The binder covers a patch on the phosphocarrier protein HPr from Planctomycetaceae, where two helical stretches expose hydrophobic side chains, bordered by polar and charged groups.

Target sequence: MLRRQVTVNMVEGLHVRPISMIVEVVNDNGCFVQIRYGNKQVEANSQLNLMLLAAPQGSELELLAEGEGAEQVLDHLENLFLTNFEVEGTTESEQVI

Starting binder, an 80-residue minibinder: SVREIFFRIFEKYVEKIVKLAEEGNFEEAYKEAKKAVSDIKEEFEKRDDEDEEEYEEQAKEFLEFFKLIIKEIKELMENS

Computed backbone of the complex, before any changes:
Amino acid sequence: MLRRQVTVNMVEGLHVRPISMIVEVVNDNGCFVQIRYGNKQVEANSQLNLMLLAAPQGSELELLAEGEGAEQVLDHLENLFLTNFEVEGTTESEQVI
Amino acid sequence: SVREIFFRIFEKYVEKIVKLAEEGNFEEAYKEAKKAVSDIKEEFEKRDDEDEEEYEEQAKEFLEFFKLIIKEIKELMENS
């Protein structure tokens, strides 16, 4: 089982959009992913389960993944946390070519 | 702000849903999630011409979230 440490930097914490994005990434890849916060550890394929973490800004989470593609899923999720789930970066409005 | 209005609805229902789900009371959690959808739709109807676009954007985001919650709770009840 692979493990990654991430931090919740979003002002609203682990909320509506980050939760939805995590579930989508996990379900699209089909590997087994869990998120641990303190004494809570939940499967990351469920919006309800991720809501149960109730992780505010500043929370330190551990991502756990197992199975085919686990490293790639963890890399993807880690990048989402690093970018504060602003993946719609393709909408960088002042980008002129 | 419009987002703050919808986020207040979200917080009200999320706390109820989380508590009920932790207690294993999925039927009541399902009912609360459906109420959240109803309240979001009611709030959307309070929009005026000046804030219509922001209301549409925010209502869509929160409706999609609770619709997925409803689906998950329903699956949990079916798989129990």

One target stretch carries V16, R17 and I19, with E12 and H15 in the loop before it. The other carries Q47, L48, M51 and L52, just after S46. The binder lays its helices 1 and 3 across this surface. All structures and effects here come from computational modelling, and none has been confirmed by experiment. Each round makes one mutation in the working design, the best binder so far, and is judged against it.

## Round 1: E72->Q

Binder E72, on helix 3, hydrogen bonds to target S46 and to the backbone of Q47 and L48. What happens when E72->Q turns its carboxylate into an amide?

Prediction: Computed binding goes down, and the binder can no longer be placed reliably. A negative charge suits the exposed backbone NH groups at the start of a helix, and this particular design may depend on that attraction. E72 stays.

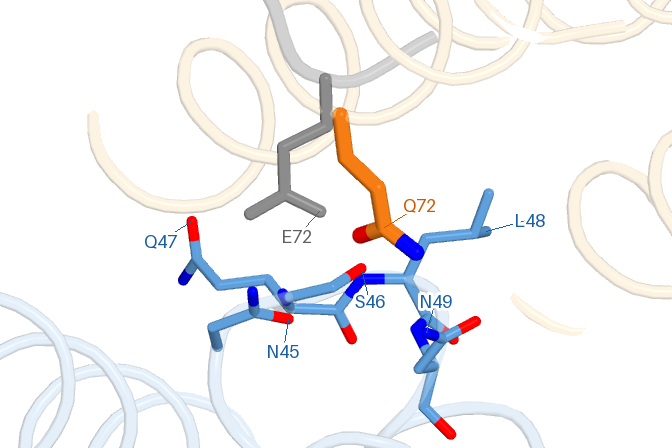
E72->Q overlaid on the earlier pose, with the old side chain gray, the new one orange, and target residues N45 through N49 blue. Each close-up shows one of several predicted models, with close polar atoms joined by dashes; a bond that most other predictions lack is treated as absent in the text.

## Round 2: E72->M

Methionine is about as long as glutamate, but nonpolar. How does E72->M fare where the binder meets target S46, Q47 and L48?

Prediction: Computed binding goes down, with no dependable pose to inspect. Methionine probably cannot replace the hydrogen bonds that glutamate accepts here, so the working design is unchanged.

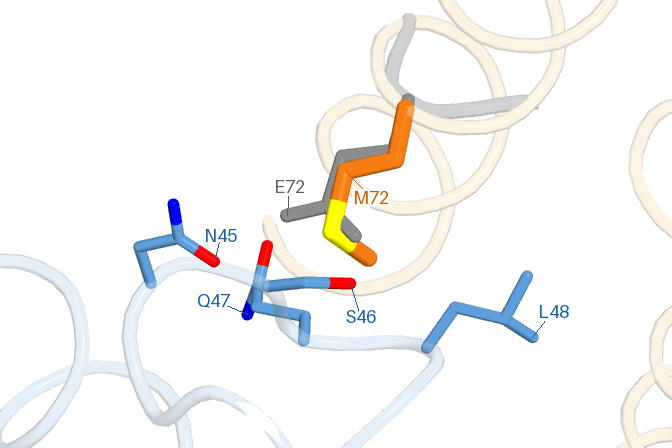
E72->M superimposed on the earlier pose beside target S46, Q47 and L48.

## Round 3: F65->V

Binder F65, on helix 3, rests against target V16, I19, Q47 and M51. What does the smaller, branched side chain of F65->V do?

Prediction: Computed binding goes down and the docking becomes uncertain. The ring bridges both target helices, a gap that valine is likely too short to span. F65 is retained.

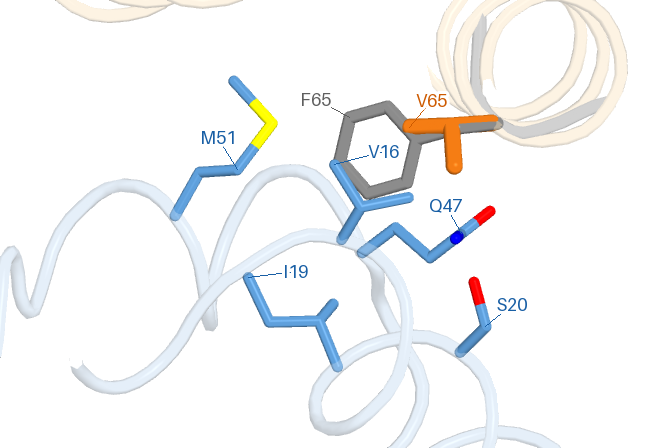
F65->V overlaid on the earlier pose among target V16, I19, Q47 and M51.

## Round 4: V18->F

On helix 1, binder V18 touches target M51 and L52. What follows when V18->F offers them a larger hydrophobic group?

Prediction: With phenylalanine, computed binding goes down, and no clear arrangement of the two proteins emerges. The ring may need more room than this site provides. V18 remains.

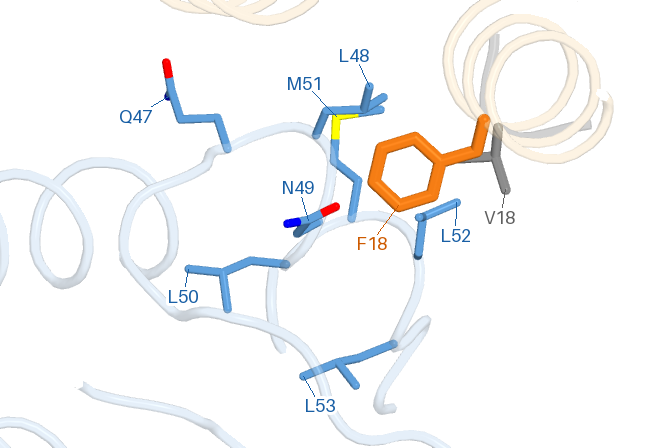
V18->F placed on the earlier pose near target L48, M51 and L52.

## Round 5: L68->E

Binder L68, on helix 3, lies against target Q47. How does L68->E, which puts a charge beside this polar residue, affect the design?

Prediction: Computed binding holds about steady. Glutamate contacts target Q47 as leucine does, suggesting that the position need not be hydrophobic. The working design keeps L68.

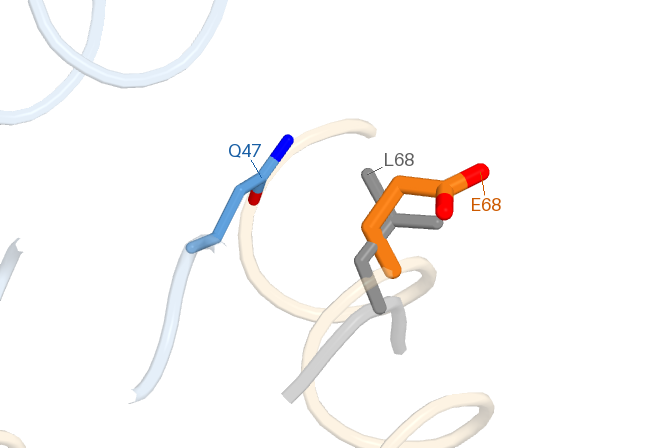
L68->E next to target Q47.

## Round 6: E72->S

E72->S puts a short hydroxyl side chain where the binder's glutamate hydrogen bonds to target S46 and the backbone of Q47 and L48. What is the effect?

Prediction: Computed binding goes down, leaving the binder's position unresolved. Serine can form hydrogen bonds but probably cannot reach these partners. The mutation is dropped.

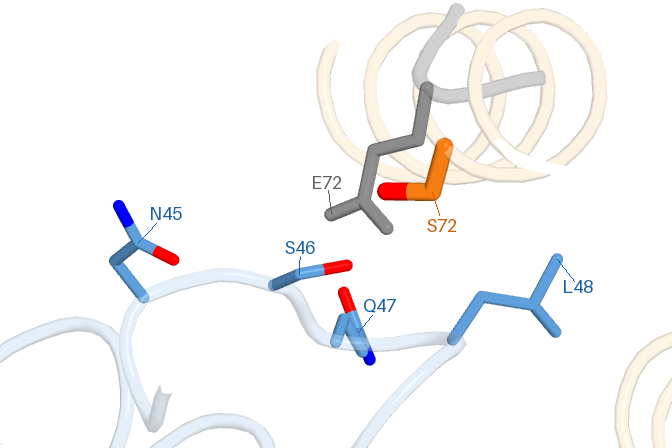
E72->S with target S46, Q47 and L48.

## Round 7: F7->N

Binder F7, on helix 1, only grazes target E12. What comes of F7->N, which trades the ring for a small amide?

Prediction: Computed binding goes up by a large margin. N7 lies against target H15 and hydrogen bonds to it. Elsewhere, binder F10 and I17 gain contact with target M51, while binder E22 leaves target L52 and forms a salt bridge with target K40. A small polar group seems to suit this loop and may let helix 1 settle better along its length. N7 joins the working design.

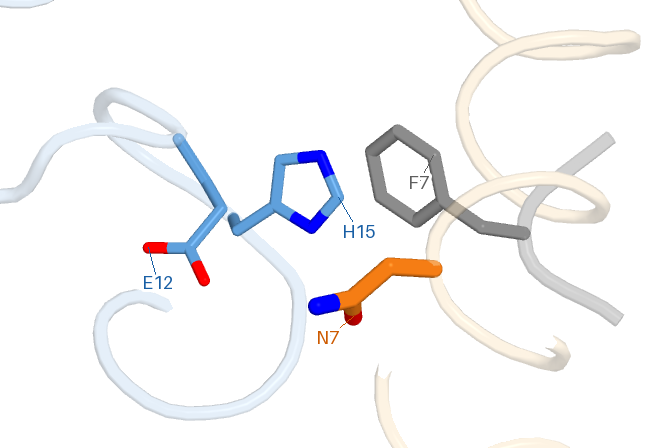
F7->N beside target E12 and H15.

## Round 8: V14->L

Binder V14, on helix 1, contacts target M51. Does the extra carbon of V14->L matter?

Prediction: There is little change in computed binding. L14 still touches target M51, which gains a contact with binder F66 and loses one with binder V18. The packing appears to be redistributed without net benefit, and V14 stays.

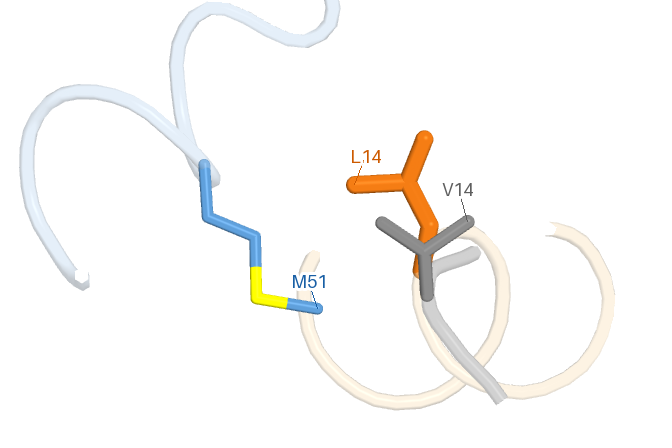
V14->L alongside target M51.

## Round 9: L68->G

L68->G removes the binder side chain that leans on target Q47. How does the design respond?

Prediction: Computed binding is about the same, although glycine hardly reaches target Q47. Together with round 5, this suggests that the contact contributes little. L68 is kept.

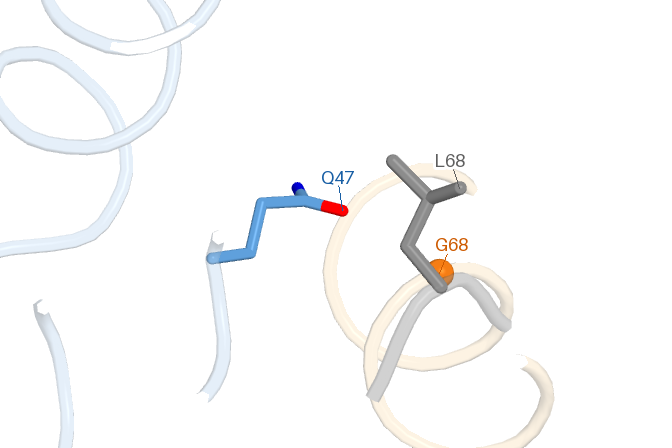
L68->G near target Q47.

## Round 10: R3->M

Binder R3, on helix 1, pairs with target E12 in the starting design but now sits against target R17, another positive charge. What does the neutral side chain of R3->M change?

Prediction: Computed binding stays roughly level. M3 has no lasting contact with the target, and binder F10 loses touch with target M51. Any relief from repulsion may be offset by lost packing. R3 remains.

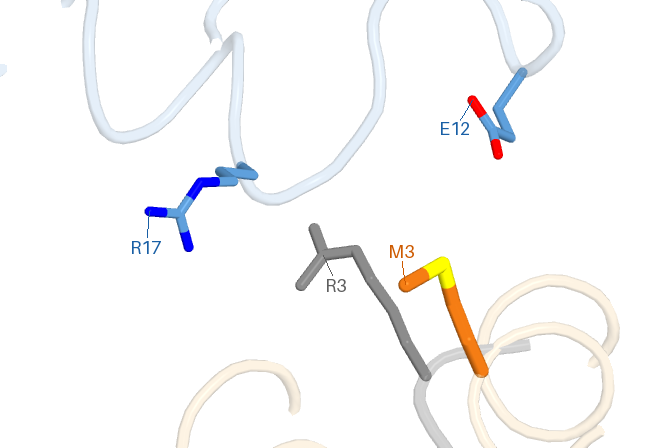
R3->M with target E12 and R17.

## Round 11: V18->M

Binder V18 still touches target M51 and L52. How does the long, flexible side chain of V18->M fare there?

Prediction: Computed binding goes down. M18 keeps both contacts, but binder I17 and I69 lose target M51, and the salt bridge from binder E22 to target K40 disappears. As with phenylalanine, extra bulk is the likely cause, here apparently displacing neighbouring contacts. The working design keeps V18.

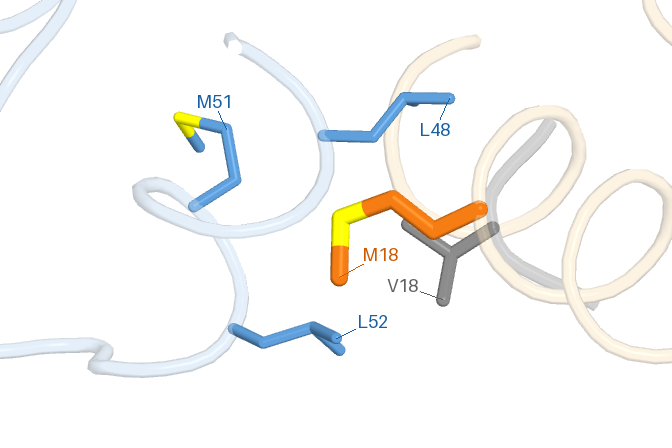
V18->M near target L48, M51 and L52, with the old binder overlaid on the new pose.

## Round 12: E72->Q

Binder E72 now lies against target S46 and L48, hydrogen bonding to S46 and the backbone of Q47 and L48. What does E72->Q do in the present working design?

Prediction: This time computed binding goes up. Q72 keeps the packing and backbone hydrogen bonds, and exchanges the bond to target S46 for one to Q47. Binder V18 gains target A54, while binder F10 and V18 lose target M51.

Only F7->N separates this variant from that of round 1, so the effect at position 72 depends on position 7. Perhaps a binder seated differently by N7 has less need of the charge and can use the amide, which both donates and accepts hydrogen bonds. Q72 is carried forward.

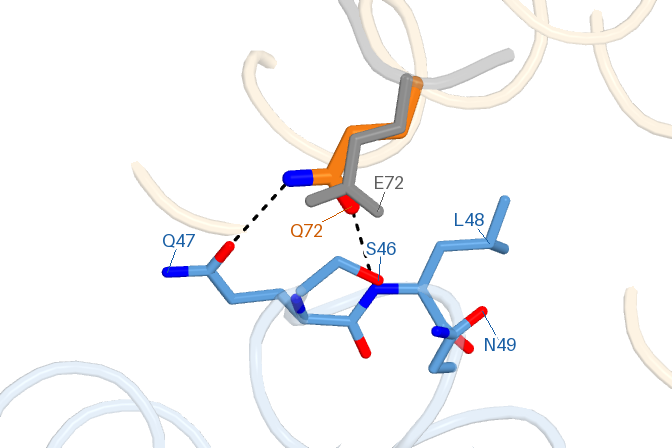
E72->Q beside target S46, Q47, L48 and N49.

## Round 13: A21->V

Binder A21, on helix 1, just brushes target L52. What happens when A21->V enlarges it?

Prediction: Computed binding goes up. V21 nestles against target L52, binder F10 regains target M51, and binder V18 gives up target A54. Valine probably fills a small hydrophobic gap left by alanine. V21 enters the working design.

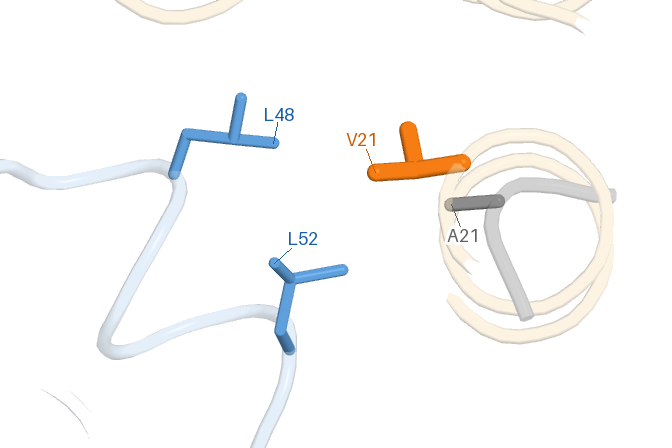
A21->V with target L48 and L52.

## Round 14: F65->L

Binder F65 continues to span target V16, I19, Q47 and M51. Leucine is nearer to it in size than valine is, so what does F65->L give?

Prediction: Computed binding goes down sharply, and the model finds no trustworthy placement. With both aliphatic replacements losing ground, the site seems to need the reach and flat face of the ring. F65 stays.

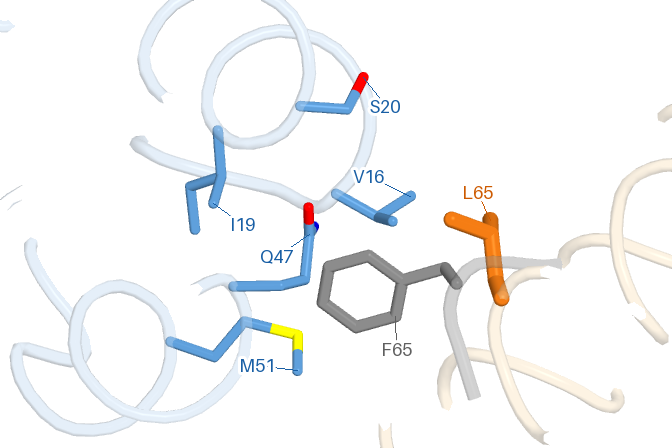
F65->L among target V16, I19, Q47 and M51.

## Round 15: V21->E

Binder V21 rests on target L52. What results from V21->E, which introduces a longer, charged residue that favors helices?

Prediction: By a wide margin, computed binding goes down, and the pose becomes uncertain. A carboxylate against leucine would likely shed water without gaining a polar partner. V21 is retained.

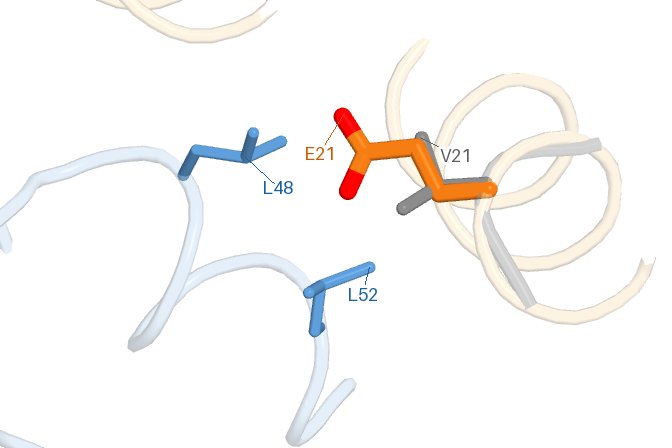
V21->E superimposed on the earlier pose beside target L48 and L52.

## Round 16: N79->A

Binder N79, near the end of helix 3, makes no consistent contact with the target. Alanine is a stronger helix former, so what does N79->A do?

Prediction: Computed binding is essentially unchanged. A79 makes no regular contact either, and the position is presumably too remote to matter. N79 remains.

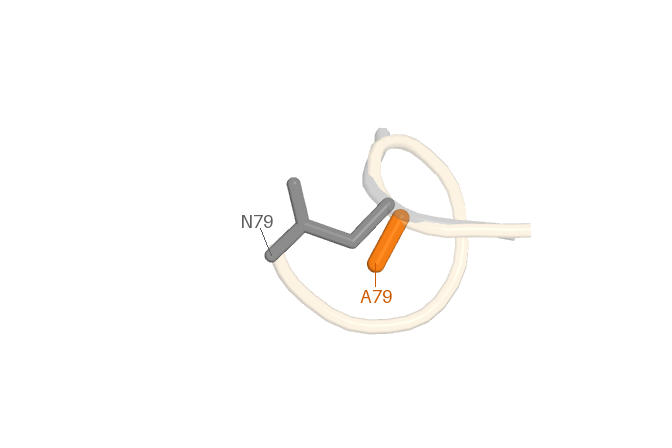
N79->A, with no target residue near enough to be drawn.

## Round 17: R3->Q

Binder R3 still lies against the like charge of target R17. What is the effect of R3->Q, which is polar but neutral?

Prediction: Computed binding scarcely moves, and Q3 finds no steady partner on the target. As with methionine, the repulsion and the contact vanish together, suggesting that the position has little net influence. R3 stays.

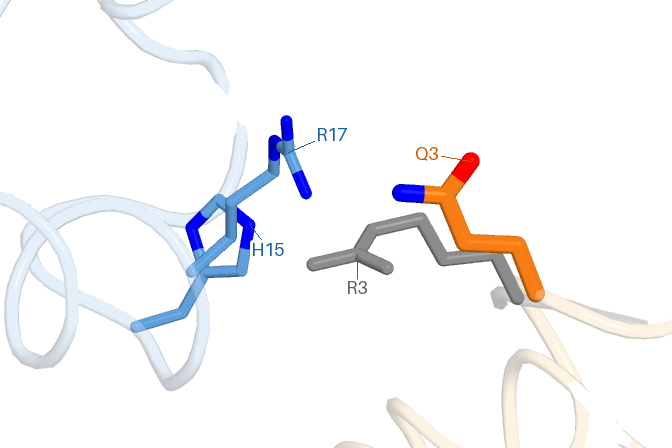
R3->Q near target H15 and R17.

## What this target wants from a binder

The best design carries F7->N, A21->V and E72->Q. Its computed binding is far above that of the starting design, and its interface is predicted with confidence.

Final binder: SVREIFNRIFEKYVEKIVKLVEEGNFEEAYKEAKKAVSDIKEEFEKRDDEDEEEYEEQAKEFLEFFKLIIKQIKELMENS

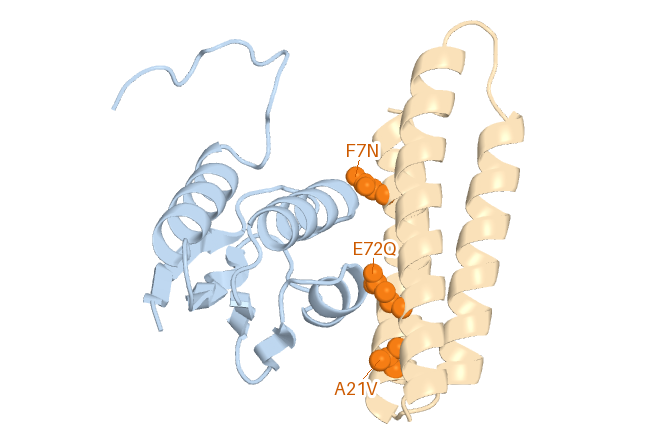
The whole final complex, with the target pale blue, the binder pale orange, and the side chains changed by F7->N, A21->V and E72->Q as orange spheres.

The predictions favor a closely fitted hydrophobic centre. Binder F65 bridges the two target helices, and binder F10, V14, I17, V18 and I69 join it around target M51. Near target L52, valine is the preferred residue among those tried at binder positions 18 and 21.

Around that centre, they favor polar groups of suitable length. Asparagine at binder position 7 brings the largest predicted gain, although its hydrogen bond to target H15 is not among the final contacts, so that bond alone may not explain it. Binder position 72 calls for a hydrogen bond acceptor long enough to reach the backbone of target Q47 and L48, with glutamate preferred in the starting design and glutamine once N7 is present. Binder E22 and E61 form salt bridges with target K40 and R17, respectively, though no round tests them directly.

The mutations tried at binder positions 3, 14, 68 and 79 make little difference. The predictions argue against shrinking the ring at 65, adding bulk at 18, placing a negative charge at 21, or using a short or nonpolar side chain at 72.